# Reading a nanobody interface on a leucine-rich repeat protein

A tryptophan on a helix is the landmark of this site, with a tyrosine and a leucine nearby and a stretch of strands and loops alongside. The target is a disease resistance R13L4/SHOC-2-like LRR domain-containing protein from Bacteroides, possibly just one domain of it.

Target sequence: MFFGIICIFSSCSKEEEPMKVEPRILLNKTDSLVMLDVYDKTGGGVYWGKTWDRGDYNTWTDVKTEEINGEYRIVNIQISPSAVGSLPATIGQLAELRILYLNGNIVGGLPATIANLTKLEILSVTATALGGEIPKEIGEVKRLKRLYLINNGMTGEIPVELGQLSGLMLIDLSHNHFYGTVPLTLLENPNRGVTLNYNDLTVLSWDCWLDDKYNIPSMLHNRLSGKVPENVRNTERWKDYKWLVGTQQEGYGYIE

Starting nanobody: QVKLEESGGGSVQTGGSLRLTCAASGRTFRHYVFGWFRQAPGKEREFVSGINNRGGIMGYADSVKGRFTISRDNAKNTVDLQMNSLKPEDTAIYYCAAVLVGGDIYTPSGISYWGQGTQVTVSS

The predicted pose of the binder on its target:
Amino acid sequence: MFFGIICIFSSCSKEEEPMKVEPRILLNKTDSLVMLDVYDKTGGGVYWGKTWDRGDYNTWTDVKTEEINGEYRIVNIQISPSAVGSLPATIGQLAELRILYLNGNIVGGLPATIANLTKLEILSVTATALGGEIPKEIGEVKRLKRLYLINNGMTGEIPVELGQLSGLMLIDLSHNHFYGTVPLTLLENPNRGVTLNYNDLTVLSWDCWLDDKYNIPSMLHNRLSGKVPENVRNTERWKDYKWLVGTQQEGYGYIE
Amino acid sequence: QVKLEESGGGSVQTGGSLRLTCAASGRTFRHYVFGWFRQAPGKEREFVSGINNRGGIMGYADSVKGRFTISRDNAKNTVDLQMNSLKPEDTAIYYCAAVLVGGDIYTPSGISYWGQGTQVTVSS
Repeated sequence: MFFGIICIFSSCSKEEEPMKVEPRILLNKTDSLVMLDVYDKTGGGVYWGKTWDRGDYNTWTDVKTEEINGEYRIVNIQISPSAVGSLPATIGQLAELRILYLNGNIVGGLPATIANLTKLEILSVTATALGGEIPKEIGEVKRLKRLYLINNGMTGEIPVELGQLSGLMLIDLSHNHFYGTVPLTLLENPNRGVTLNYNDLTVLSWDCWLDDKYNIPSMLHNRLSGKVPENVRNTERWKDYKWLVGTQQEGYGYIE
Repeated sequence: QVKLEESGGGSVQTGGSLRLTCAASGRTFRHYVFGWFRQAPGKEREFVSGINNRGGIMGYADSVKGRFTISRDNAKNTVDLQMNSLKPEDTAIYYCAAVLVGGDIYTPSGISYWGQGTQVTVSS
């Protein structure tokens, strides 16, 4: 150890100035506690591939942080694909969260507190046992750009509130058990990609074939049926895009 | 199934323009969402622009907004990228990409079909 060896002698006095302690930039305390709750409730330490040091967020794999207003904040989360458990309602306290990826053996539905994630841009839930319905409160996630709820055993009607998200450009709800009517609000952006394949939906308004302000969803392998009205059947829009609804579950299908 | 073939690459001075064309072969061109990606040396392949099966524009990368325009021609089975006001930072291999309707055009790992790529070089 060479520091100060010469300076230990009585004639080598090094007057130490008080060290200026620059503020350390720390992870926000609420974000830290919430992320540990998510980790614990989704089987962290038991089922996740890597174990976190609870006192050192730099060991928290698949969590991304950014400095915001003098603190590090959690902005992206990938829940481990080997996770087991449920997504706790405390997830809604991650006020700076932009991206949430969830897969694995997660159950218990989407918590309604997802609505508190007002900066969330991407929600991806794929190949889980999540179940449940899309909470109507999803309409409060005003910055949502991409929504993937694929193969999760989900059910219920698609909420009209989902279509009210003006920035939402890609929606994939395929491989679930959604039923009922496709809300027209979902279709009122012609640039939006809407994929509803492999569900139990029964009604798509004929208006989407008659007015190009609507997009036309992909709805293969649903339960659409009935006679196509003559005014729809005669449009170029129907002729060009009917393939998006052209194959239905056995016993269903449009009749032209 | 679709086969993608890019053309129109080359060298151009800063401020110049190029038009890339992706020719798609196959019976079901209208069943695909198309996009352009690019890969600069030493960097990962990144999304540039996308266009849905009805011609709706699904977005542009922030770095190219206002300078690049994507379009498609369902009669010719082509997807074009008009690139104006080119910068040295636009130098990359440009790839045409396709997914079936319902696929994710934004993420490279979700792409079903890629072209072989065409080089664009922008000199200062």

All structures and outcomes here are model predictions, untested by experiment. Numbering runs sequentially along each chain, without an antibody scheme. Each variant alters the incumbent, the best binder so far, and is compared with it.

## The three binding loops

Here glutamine in place of His31 (CDR1), valine in place of Ile57 (CDR2) and tyrosine in place of Gly103 (CDR3) together lower predicted binding. Glutamine rests on the target's Trp243 as histidine does, and the other two positions remain marginal. Binder Asn52 loses its hydrogen bond to the backbone of target Asn191, but no single substitution can be blamed.

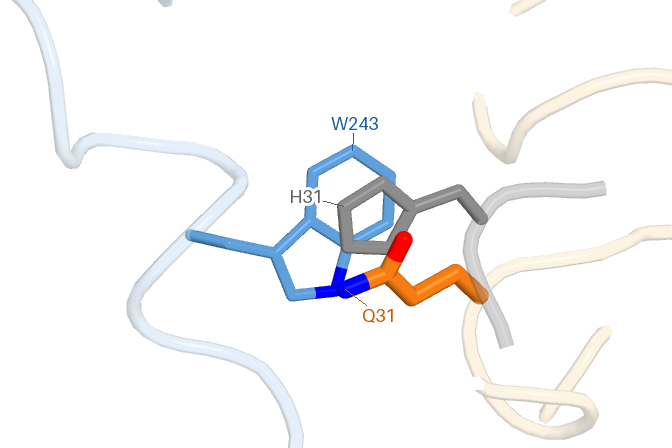
Glutamine in place of His31 beside Trp243, with the old side chain gray, the new one orange and target residues blue. The close-ups each come from a single predicted structure, whose polar contacts are dashed; the text follows the consensus of the predictions, so the two can differ.

If I had to sum up the prediction for alanine in place of Val101 with isoleucine in place of Gly102, it would be much worse. In the incumbent's CDR3, Val101 lies against the target's Trp243 and Leu244, and the Gly102 backbone hydrogen-bonds to target Thr195. The variant has no reliable pose; lost nonpolar surface or crowding by the branched isoleucine could each be responsible.

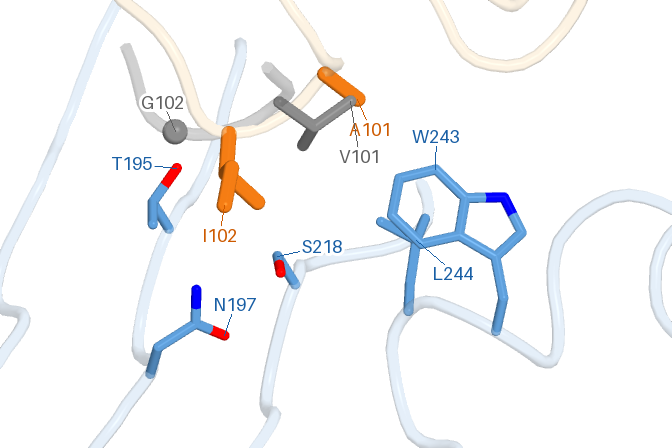
Alanine in place of Val101 and isoleucine in place of Gly102, with target Thr195, Trp243 and Leu244.

Applied to the incumbent, leucine in place of Tyr106 strongly disfavors predicted binding. This CDR3 tyrosine lies against the target's Arg146 and Leu170, and with leucine the model cannot settle on a complex. A flat aromatic ring probably suits the arginine in a way a branched aliphatic group cannot.

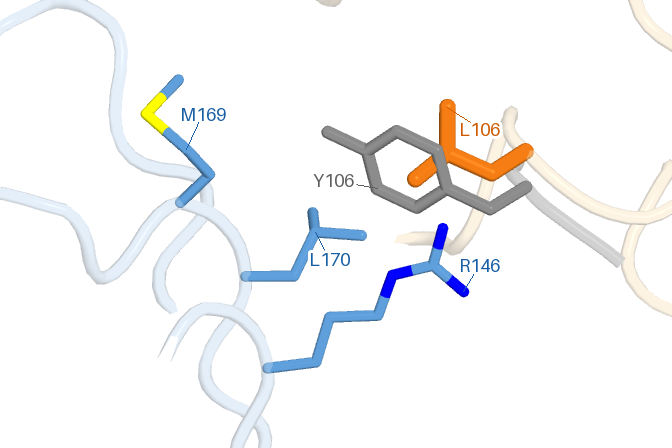
Leucine in place of Tyr106, with target Arg146, Met169 and Leu170.

Here asparagine in place of Ile57 raises predicted binding, giving a new incumbent. Either side chain only grazes the target's Met169, so local contacts do not explain the gain. Binder Asn52 loses its backbone partner at target Asn191, but CDR1 engages the helix more fully: binder His31 hydrogen-bonds to target Asp240, and both His31 and the Arg30 backbone reach target Tyr241.

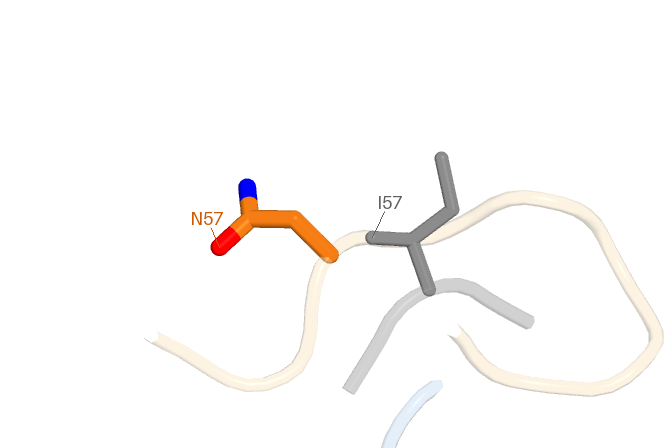
Asparagine in place of Ile57, with no target residue close enough to draw.

In a word or two, leucine in place of His31 is predicted to be far worse. Histidine now hydrogen-bonds to the side chain and backbone of target Asp240 while stacking against Tyr241 and Trp243. Leucine cannot make those side-chain bonds, and no dependable pose emerges. The position seems to suit a ring that is both flat and polar.

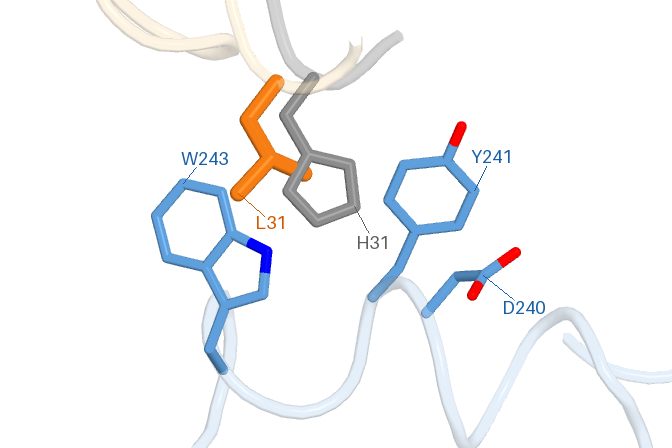
Leucine in place of His31, with target Asp240, Tyr241 and Trp243.

## Around the target's Asn191 and Thr195

Applied to the incumbent, tryptophan in place of Met58 with asparagine in place of Gly102 favors predicted binding, and both are carried forward. In CDR2, methionine hardly reaches the target, whereas tryptophan covers its Leu170, Asn191 and Gly193 and hydrogen-bonds to the Asn191 backbone. Binder Asn102 keeps the backbone bond to target Thr195, nestles against Gly193 and Val194, and adds hydrogen bonds to Asn215, Ser218 and the backbones of Val194 and Ile216. This variant alone cannot divide the credit.

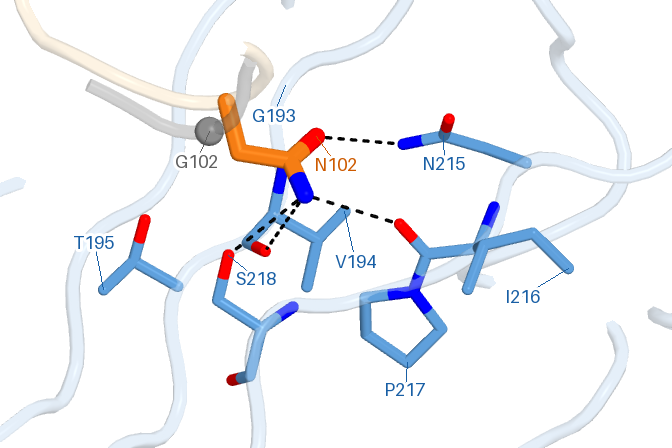
Asparagine in place of Gly102, with target Gly193, Val194, Thr195, Asn215, Ile216 and Ser218.

Here alanine in place of Gly56 with leucine in place of Asn102 sharply lowers predicted binding. Alanine turns a glancing CDR2 contact with target Asn191 into a close one. Leucine fills the asparagine's niche and reaches target Pro217 and Leu244, but keeps only the backbone bond to Thr195. Stranded polar groups on the target are a likely cost, though the substitutions are not separated.

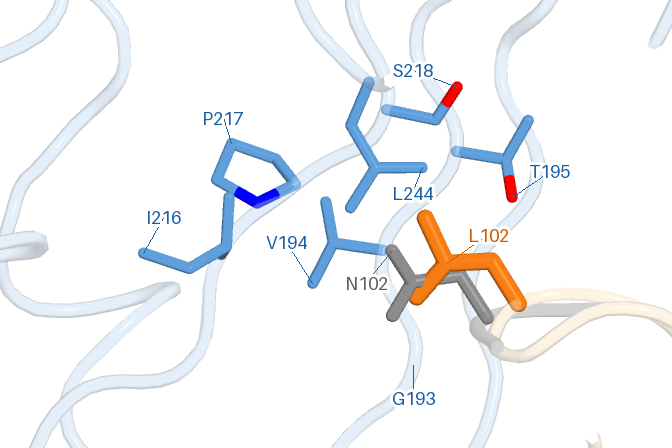
Leucine in place of Asn102, with target Val194, Thr195, Pro217, Ser218 and Leu244.

My one-word summary of the prediction for tyrosine in place of Gly59 is worse. This CDR2 glycine has no stable target contact, while tyrosine meets the target's Met169 and hydrogen-bonds to the Asn191 backbone. Binder Trp58, however, loses its own bond to that backbone and its contact with target Leu170. The neighboring rings appear to compete.

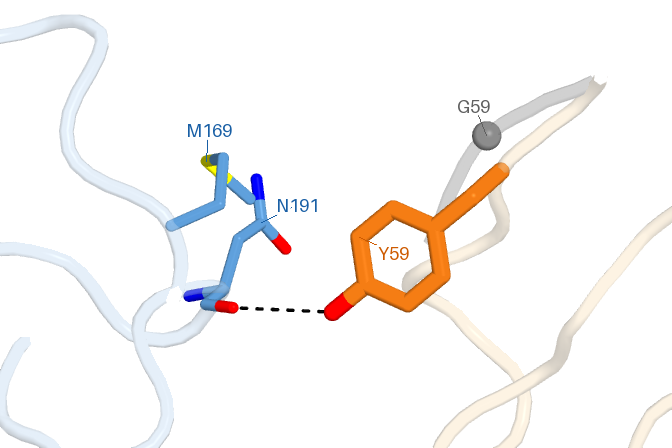
Tyrosine in place of Gly59 near target Met169 and Asn191, with the old binder laid onto the new pose.

## Along CDR3

Applied to the incumbent, glycine in place of Asn102 heavily disfavors predicted binding. The side chain's hydrogen bonds are gone, and no convincing pose remains. Glycine is tolerated in the earlier designs with Met58, so the inference is that Trp58 depends on Asn102 and cannot deliver their joint gain alone.

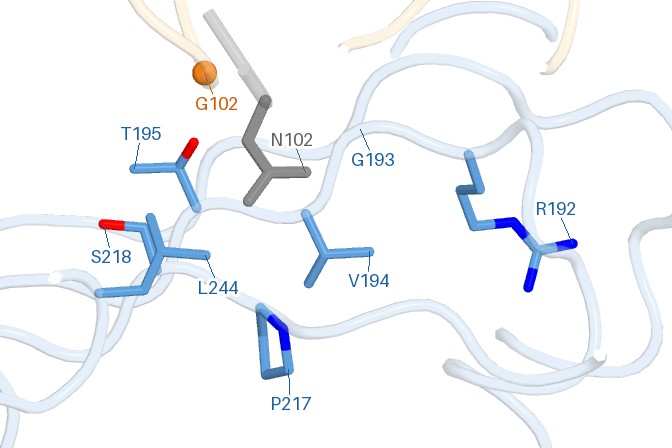
Glycine in place of Asn102, with target Gly193, Val194, Thr195 and Ser218.

Here methionine in place of Thr107 lowers predicted binding. Threonine just brushes the target's Tyr148, and methionine makes no lasting contact. So small a change at the interface leaves the loss unexplained.

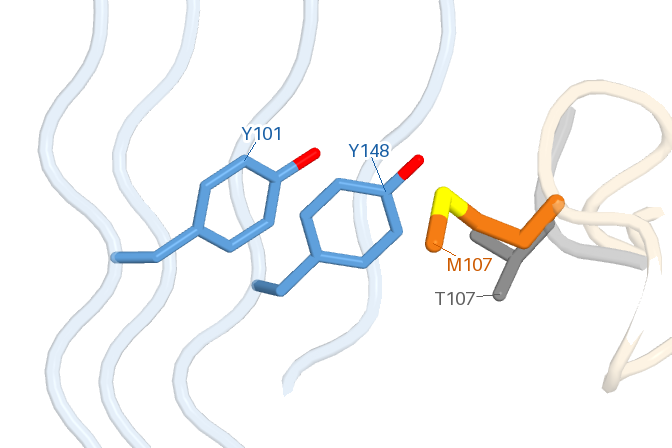
Methionine in place of Thr107, with the target's Tyr101 and Tyr148.

Summed up briefly, aspartate in place of Asn102 is predicted to be much worse, with no trustworthy pose. Aspartate has nearly the same shape but is charged and lacks the amide's hydrogen-bond donor. The backbone groups of target Val194 and Ile216 probably need a neutral partner that can donate.

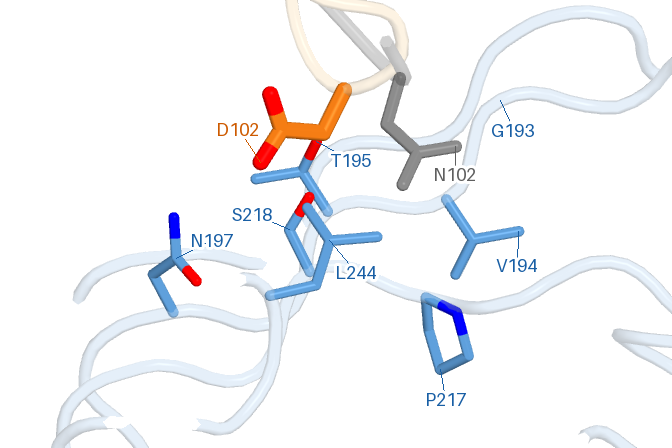
Aspartate in place of Asn102 near target Val194, Thr195 and Ser218, with the variant laid onto the earlier design's pose.

Applied to the incumbent, isoleucine in place of Val101 is about neutral for predicted binding and is not kept. It adds the target's Tyr241 to the existing Trp243 and Leu244 contacts, but binder Arg30 and Asn53 lose their hydrogen bonds to that tyrosine. Gain and loss may cancel.

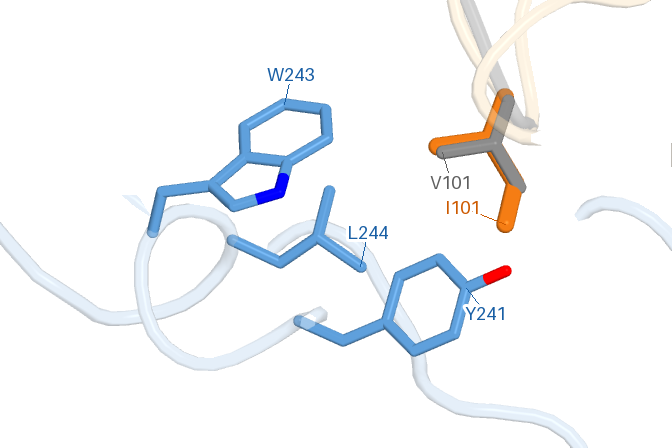
Isoleucine in place of Val101, with target Tyr241, Trp243 and Leu244.

Here glutamate in place of Gly103 keeps predicted binding roughly steady, so the incumbent stands. Both residues merely skim the target's Leu170, and the new charge finds no partner.

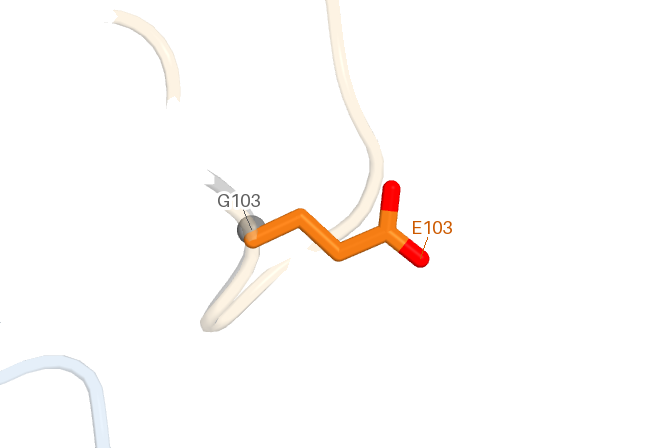
Glutamate in place of Gly103, with no target residue near enough to draw.

## The helical patch and its surroundings

If I had to sum up histidine in place of Asn53, alanine in place of Gly56 and leucine in place of Val101, the predicted verdict would be better, and all three are kept. In CDR2, histidine gives up asparagine's hydrogen bond to target Tyr241, while Ala56 settles against target Asn191 and binder Arg54 gains a hydrogen bond there. Leucine spans the target's Tyr241, Trp243 and Leu244, though isoleucine does so without benefit, so the source of the gain is uncertain. Alanine's presence here does point to Leu102 as the liability in their earlier pairing.

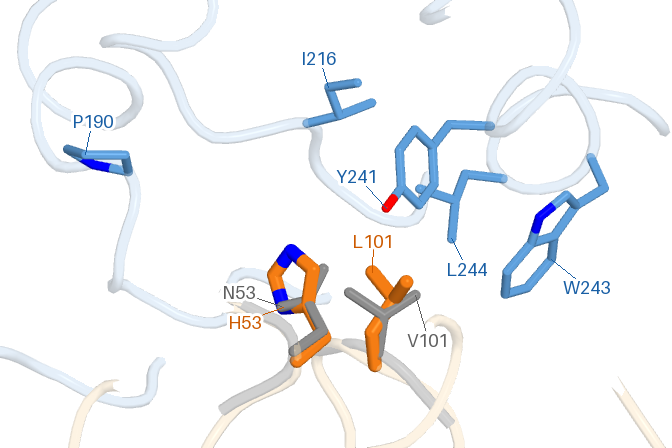
Leucine in place of Val101 and histidine in place of Asn53, with target Pro190, Tyr241, Trp243 and Leu244.

Applied to the incumbent, isoleucine in place of Arg30, valine in place of Leu100 and serine in place of Tyr106 strongly disfavor predicted binding. Isoleucine touches the target's Asp240 and Tyr241 but forfeits arginine's salt bridge to Asp240, and binder His31 loses its bond to that carboxylate. Valine, like leucine, still meets target Trp243. Serine hydrogen-bonds to target Arg146 but gives up the ring's contact with Arg146 and Leu170. That loss echoes the result with Leu106, although it is not isolated here.

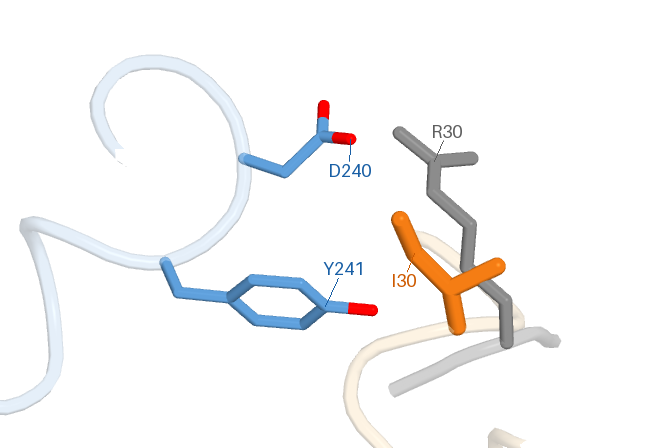
Isoleucine in place of Arg30, with target Asp240 and Tyr241.

## What the target asks of a binder

The best design carries His53, Ala56, Asn57, Trp58, Leu101 and Asn102. It has a confidently modelled interface and is predicted to bind far better than the starting nanobody.

Final nanobody: QVKLEESGGGSVQTGGSLRLTCAASGRTFRHYVFGWFRQAPGKEREFVSGINHRGANWGYADSVKGRFTISRDNAKNTVDLQMNSLKPEDTAIYYCAAVLLNGDIYTPSGISYWGQGTQVTVSS

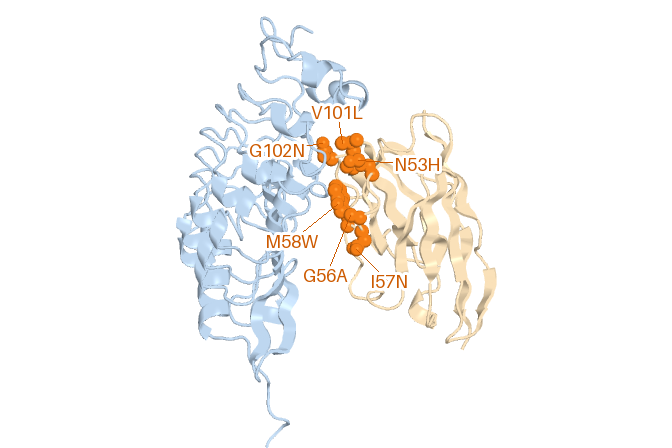
The final complex, with the target pale blue, the binder pale orange and side chains that differ from the start as orange spheres.

At the target's helix, the predictions favor binder His31 against Asp240, Tyr241 and Trp243, with Arg30 supplying a salt bridge and aliphatic side chains at 100 and 101 covering the nonpolar patch. Near target Val194 and Ser218, they favor a neutral amide at binder position 102, accompanied by Trp58 over target Leu170 and Gly193. On the strands, they favor an aromatic ring at binder position 106 against target Arg146. Binder Asn52 and Asp104 hydrogen-bond to target Asn191 and Tyr148 respectively, though neither is varied.

The predictions argue against leucine at binder positions 31 or 106, methionine at 107, a bulky ring at 59 beside Trp58, and trading Asn102 for an acidic, greasy or absent side chain.